A nanobody against ribosomal protein uL22

Our target was the bacterial large ribosomal subunit protein uL22: MPYPSTHRFARIAPRKARLVADMIRGLPVDEAMTALQFSPKRAAWYYKAVLKTAIANAEEADADLSRLFVQESRADEGPTMKRFQPKDRGRAHPIMKRSSHLHIVLDERN

We began with this nanobody, numbered sequentially along its chain: QVQLQESGGGLVQAGGSLRLSCAASGSISSFDKMGWYRQAPGKLRELVAAITSSGIITYADSVKGRFTISRDNAKNTVYLQMNSLKAEDTAVYYCNAMSWSGSKVSFYWGQGTQVTVSS

The site was a mostly helical surface of the target. Its exposed Phe38 met the binder's Lys33, Ala50 and Met98. From CDR3, Trp100 lay against the target's Met23 and Ser39, and Phe107 against its Glu31, Thr34 and Ala35. From the framework, Tyr37 and Trp109 hydrogen-bonded to the target's Thr34 and Glu31 respectively, and Arg45 formed a salt bridge with its Asp30.

All structures and binding effects here were computed predictions, not experimental findings. Each mutant was built on, and compared with, the best design so far, which we call the parent.

1. We started with M98I, in CDR3: a probable impairment. Methionine had packed against the target's Phe38, whereas isoleucine only grazed Phe38 and Thr34. The shorter, branched side chain presumably lacked the reach, and we kept Met98.

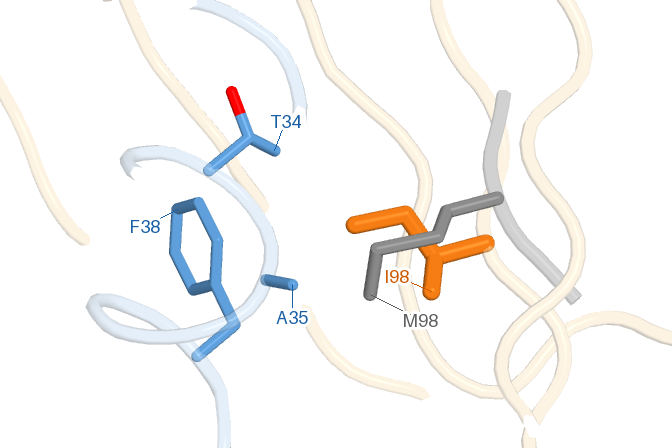
M98I near the target's Thr34, Ala35 and Phe38, with the old side chain gray, the new one orange and target residues blue. Dashes in these pictures mark polar contacts in a single prediction; only those that persist from model to model count as bonds in the text.

2. When introduced into this binder, F107Y was predicted to impair binding severely. Phe107 had rested on the target's Glu31, Thr34 and Ala35, but the mutant could not be placed reliably. Tyrosine adds only a hydroxyl, so this spot may have had little tolerance for polar groups.

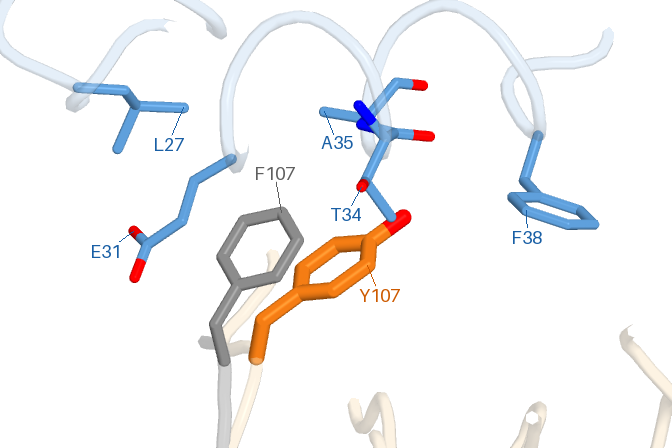
F107Y, laid onto the parent's pose, near the target's Glu31, Thr34 and Ala35.

3. With T58L and F107N together, predicted affinity fell far below the parent's. Thr58, in CDR2, had only brushed the target's Gln37 and Phe38, while Phe107 had packed on the helix. No dependable pose emerged, and this mutant alone could not separate the two mutations.

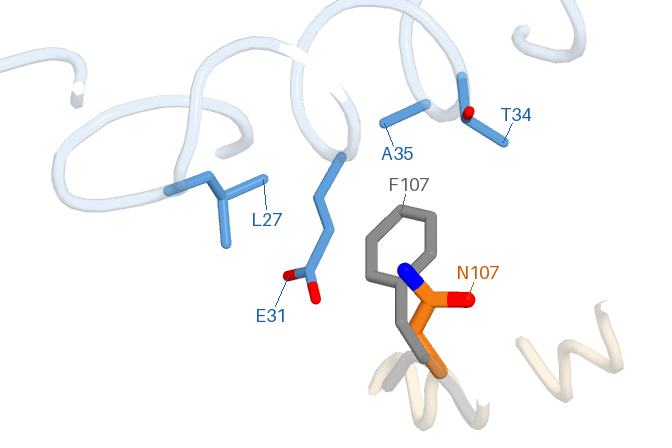
F107N, laid onto the parent's pose, near the target's Glu31, Thr34 and Ala35.

4. Next we altered the binder by W100F, and its predicted grip tightened. Phenylalanine kept tryptophan's contacts with the target's Met23 and Ser39 and added Phe38. The smaller ring probably fitted better between the methionine and the aromatic side chain. This mutant became the parent.

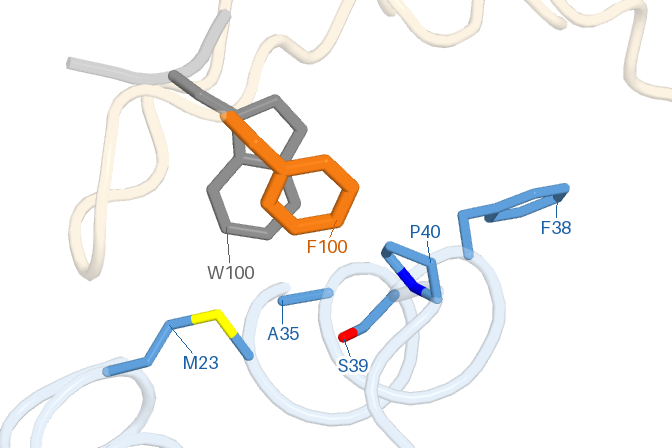
W100F among the target's Met23, Phe38 and Ser39.

5. Then came F107N alone: a probable large impairment. With a small amide replacing the ring on the target's Glu31, Thr34 and Ala35, the model again found no convincing pose. Losing this nonpolar packing could therefore have been enough to explain mutant 3.

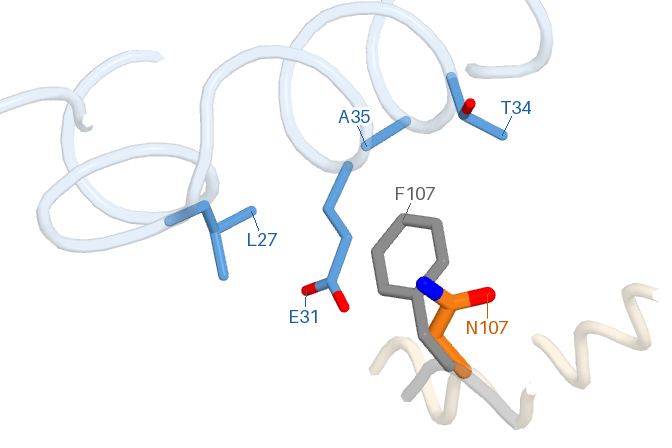
F107N, laid onto the parent's pose, beside the target's Leu27, Glu31, Thr34 and Ala35.

6. Introduced together into CDR3, V105A and S106L were predicted to improve binding. Valine had touched the target's Met23 and Ala35, and alanine kept only Met23. Position 106 made no lasting contact before or after. Elsewhere, the binder's Met98 shifted from Phe38 to Ala35, and its Leu47 gained Phe38. The interface may have settled more snugly, though we could not credit either mutation alone. Both went into the new parent.

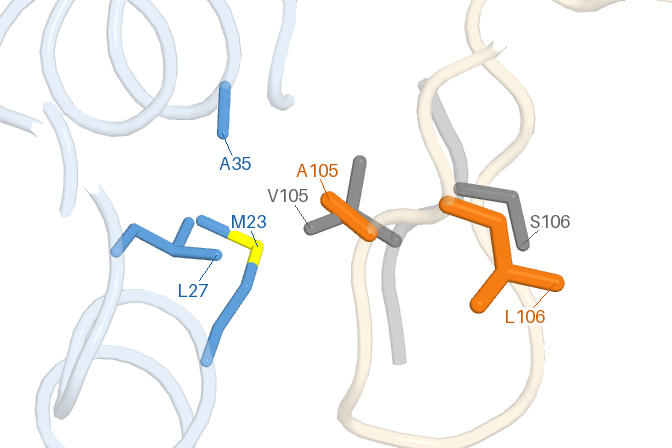
V105A and S106L, with the target's Met23, Leu27 and Ala35.

7. For S103I, in CDR3, predicted affinity diminished relative to the parent. Serine and isoleucine both merely skimmed the target's Leu19, Asp22 and Met23. The added hydrophobic bulk bought no packing, but the contacts did not explain the loss.

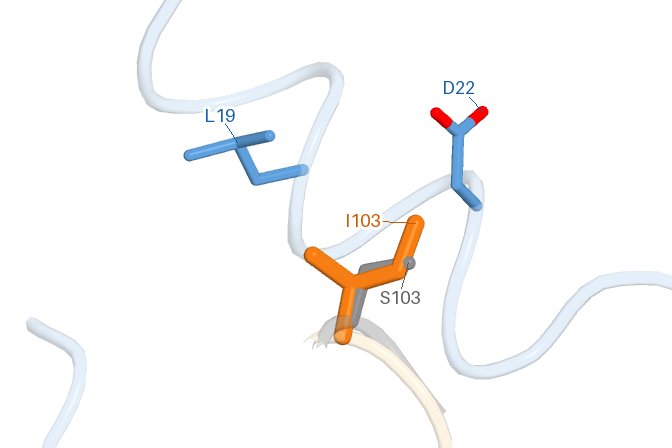
S103I near the target's Leu19 and Asp22.

8. We altered the binder by F100L and F107M, and its predicted grip loosened greatly. Met107 retained the contacts with the target's Glu31, Thr34 and Ala35. Leu100 only grazed Met23, Phe38, Ser39 and Pro40, where the ring had packed on the first three, and the binder's Lys33 lost Thr34. That pointed toward position 100 without isolating it.

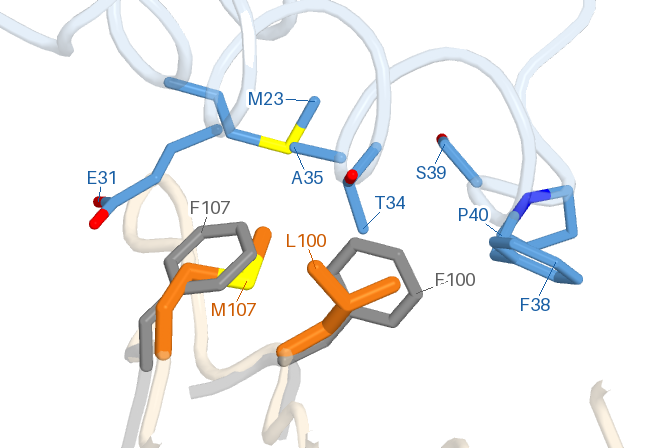
F100L and F107M, with the target's Met23, Glu31, Thr34, Ala35 and Phe38.

9. T52S with K104R was a probable impairment. In CDR2, serine packed on the target's Phe38 as threonine had. In CDR3, arginine brushed the target's Asp22 and Met23 as lysine had, and also came near Arg25. The binder's Ser103 gained a backbone hydrogen bond to Met23. A lost methyl group or the approach of like charges might have been costly, but the contacts gave no clear answer.

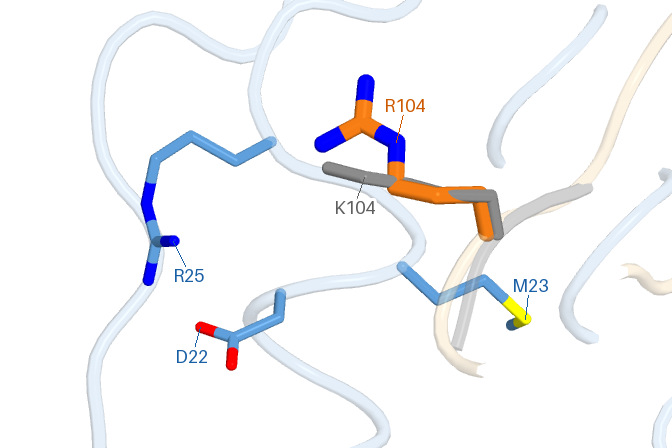
K104R near the target's Asp22, Met23 and Arg25.

10. In this binder, F107L was predicted to impair binding. Leucine held the target's Glu31 and Thr34 but missed Ala35. The binder's Lys33 lost Thr34 and its Thr52 lost Phe38, although Met98 regained Phe38. A nonpolar side chain apparently preserved the pose while covering less of the helix than the ring had.

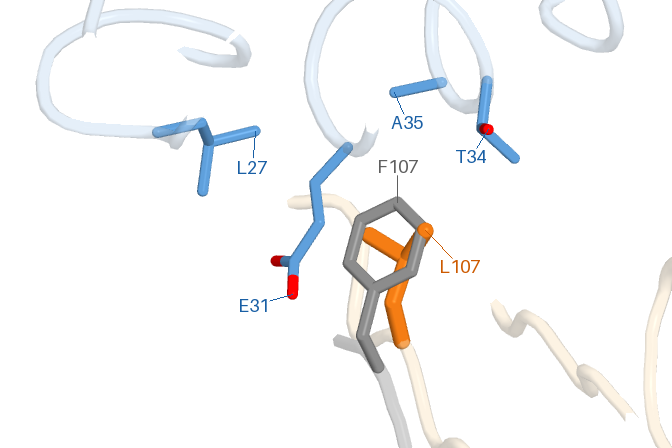
F107L against the target's Glu31, Thr34 and Ala35.

11. With K33V, in CDR1, predicted affinity stayed about level with the parent's. Lysine had packed on the target's Thr34 and Phe38. Valine kept only Phe38, while the binder's Ser103 gained a backbone hydrogen bond to the target's Met23. The positive charge seemed dispensable, but with no gain we retained Lys33.

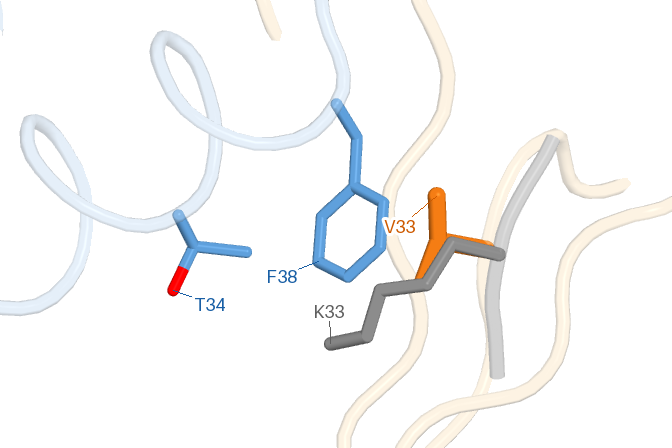
K33V beside the target's Thr34 and Phe38.

12. We altered the current parent by F107Y, and the modelled grip loosened sharply. As in mutant 2, the packing on the target's Glu31, Thr34 and Ala35 gave way to an uncertain pose. The intervening mutations had apparently not made the hydroxyl acceptable.

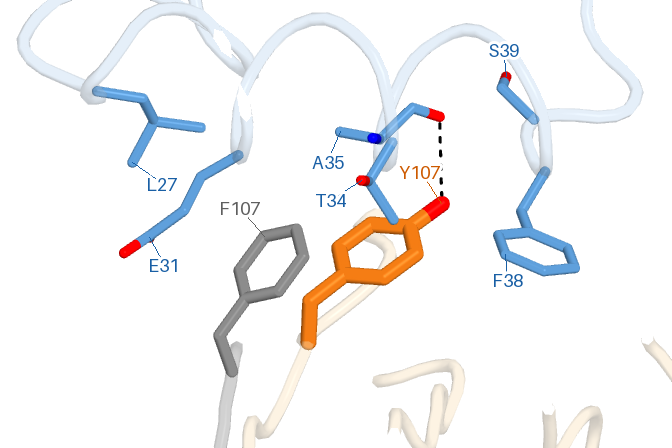
F107Y with the target's Glu31, Thr34, Ala35 and Phe38.

13. K33D with T58M was a probable large impairment. Lys33 had lain on the target's Thr34 and Phe38, and Thr58 had lightly touched its Gln37 and Phe38. The mutant had no reliable pose. Since valine was tolerated at 33, a carboxylate against the Phe38 ring was a plausible cause, but Met58 could also have contributed.

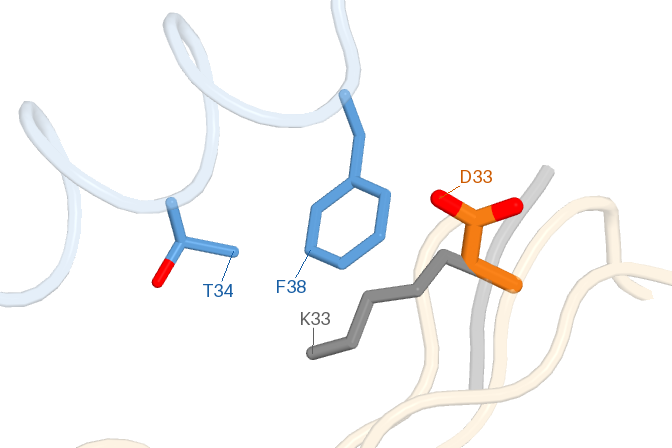
K33D, laid onto the parent's pose, near the target's Thr34 and Phe38.

14. When introduced, F107S was predicted to impair binding heavily, and the binder could not be positioned with confidence. Serine, small and polar, presumably could not replace the broad nonpolar face that phenylalanine had offered the target's Glu31, Thr34 and Ala35.

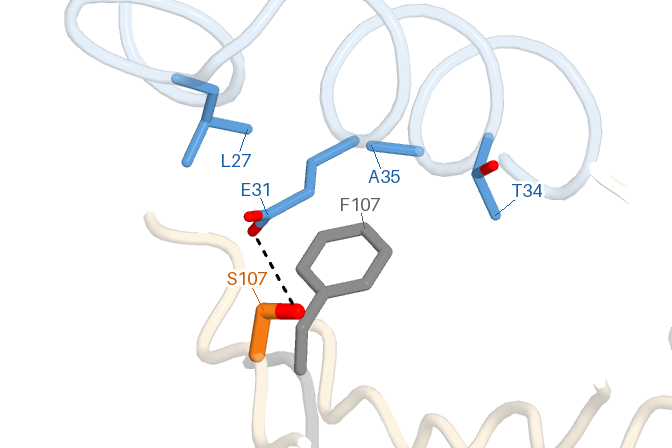
F107S near the target's Leu27, Glu31, Thr34 and Ala35.

15. For F100L alone, predicted affinity dropped far below the parent's. Firm packing on the target's Met23, Phe38 and Ser39 dwindled to glancing contact. This mutation was thus sufficient for a loss like that of mutant 8, and hydrophobicity without a flat ring seemed inadequate here.

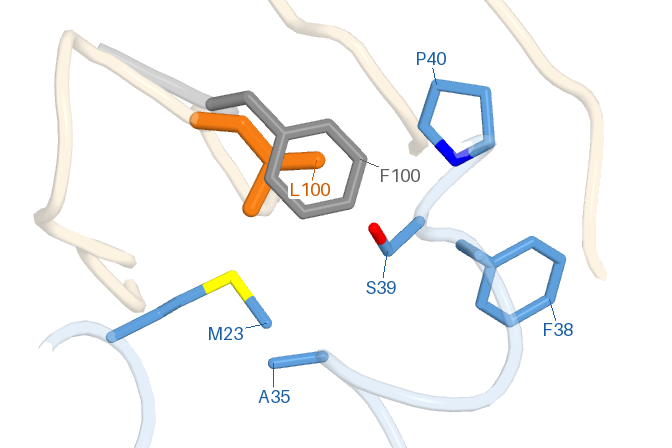
F100L among the target's Met23, Phe38 and Ser39.

16. We altered CDR2 by A50T, and the predicted grip loosened greatly. Threonine still packed on the target's Phe38, but the binder's Thr52 lost that ring, and its Lys33 and Met98 both lost the target's Thr34. The extra bulk probably held the surfaces apart, so a contact kept at one position cost contacts at its neighbors.

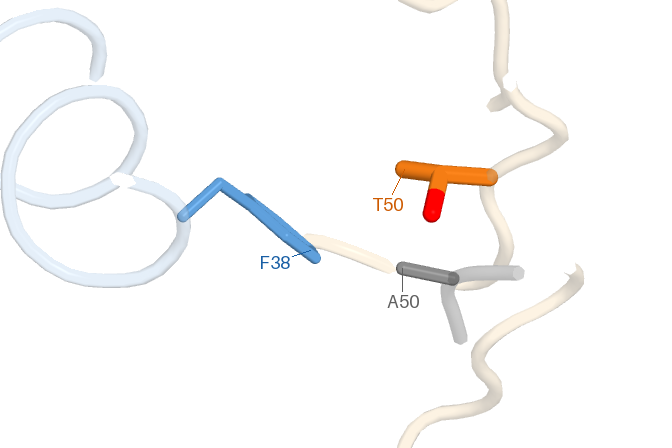
A50T against the target's Phe38.

17. F100V was a probable large impairment. Valine made no stable contact where the ring had met the target's Met23, Phe38 and Ser39, and the binder's Ala105 also lost Met23. The side chain was likely too short to anchor this part of CDR3.

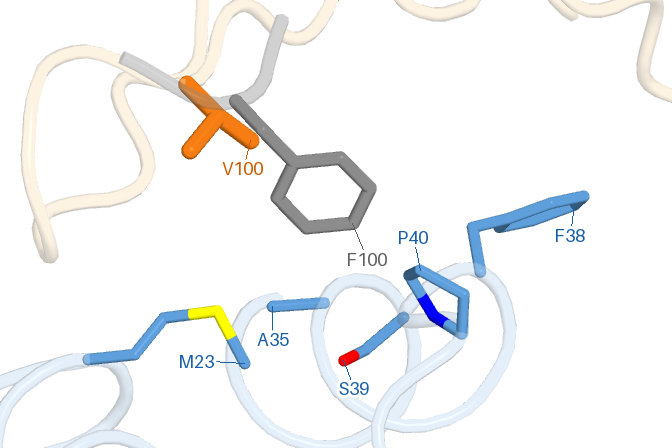
F100V near the target's Met23, Phe38 and Ser39.

18. Placed in this binder, F100H was predicted to impair binding severely. Histidine held none of the phenylalanine's contacts with the target. The binder's Ala105 again lost the target's Met23, although Thr58 gained Phe38. Aromaticity alone seemed insufficient, perhaps because this ring was smaller and more polar.

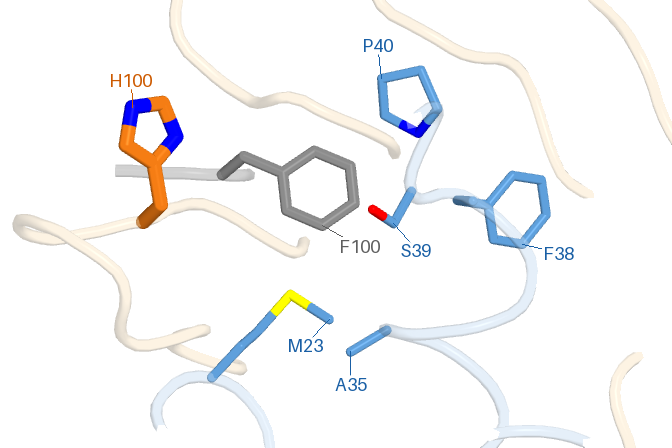
F100H with the target's Met23, Phe38, Ser39 and Pro40.

19. With M98S and F100Y, predicted affinity diminished greatly, and no trustworthy pose remained. Met98 had packed on the target's Thr34 and Ala35, and Phe100 on its Met23, Phe38 and Ser39. Both mutations brought hydroxyls into nonpolar packing, and serine also gave up reach, but we could not divide the blame.

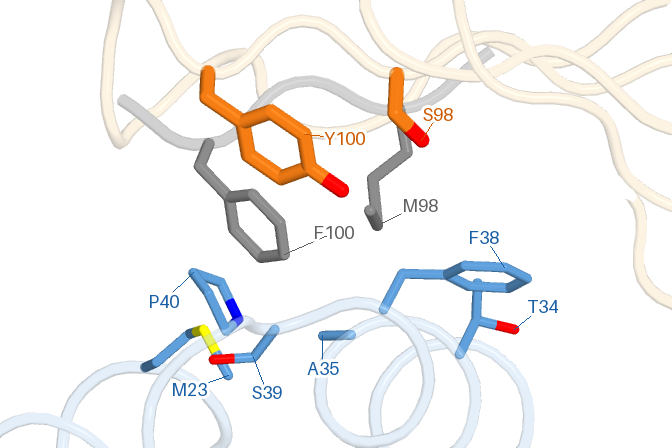
M98S and F100Y, laid onto the parent's pose, near the target's Met23, Thr34, Ala35 and Phe38.

The best design overall was mutant 6, carrying W100F, V105A and S106L. It was predicted to bind far better than the starting nanobody, with moderate confidence in the modelled interface.

Its sequence was: QVQLQESGGGLVQAGGSLRLSCAASGSISSFDKMGWYRQAPGKLRELVAAITSSGIITYADSVKGRFTISRDNAKNTVYLQMNSLKAEDTAVYYCNAMSFSGSKALFYWGQGTQVTVSS

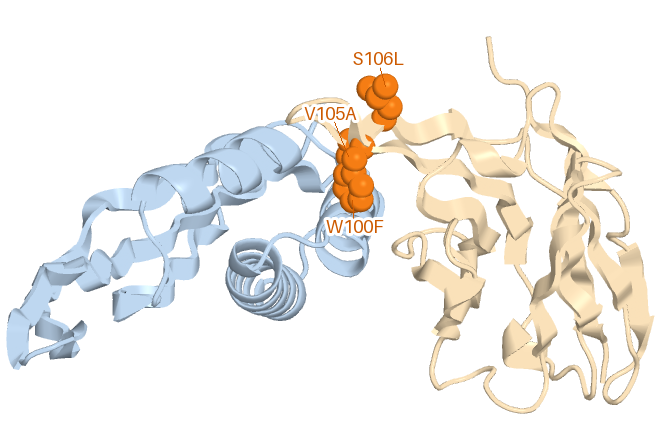
The whole final complex, with the target pale blue, the binder pale orange and side chains that differ from the start as orange spheres.

So what did this target want? The predictions favored two phenylalanines in the binder's CDR3, one at 100 against the target's Met23, Phe38 and Ser39, and one at 107 across its Glu31, Thr34 and Ala35. They also favored a long, flexible methionine at 98 and a small alanine at 50, with Ala105 and Leu106 supported only as a pair. The binder's Leu47, Thr52 and Lys33 helped surround Phe38, and valine served about as well at 33. Framework residues Tyr37, Arg45 and Trp109 supplied polar contacts, and Leu44 packed on the target's Val29 and Leu65, though none of these was varied.

The predictions argued against polar or aliphatic replacements for either phenylalanine, against extra bulk at 50, and against isoleucine at 98 or 103. Above all, they favored close nonpolar packing around the target's Met23, Thr34, Ala35 and Phe38.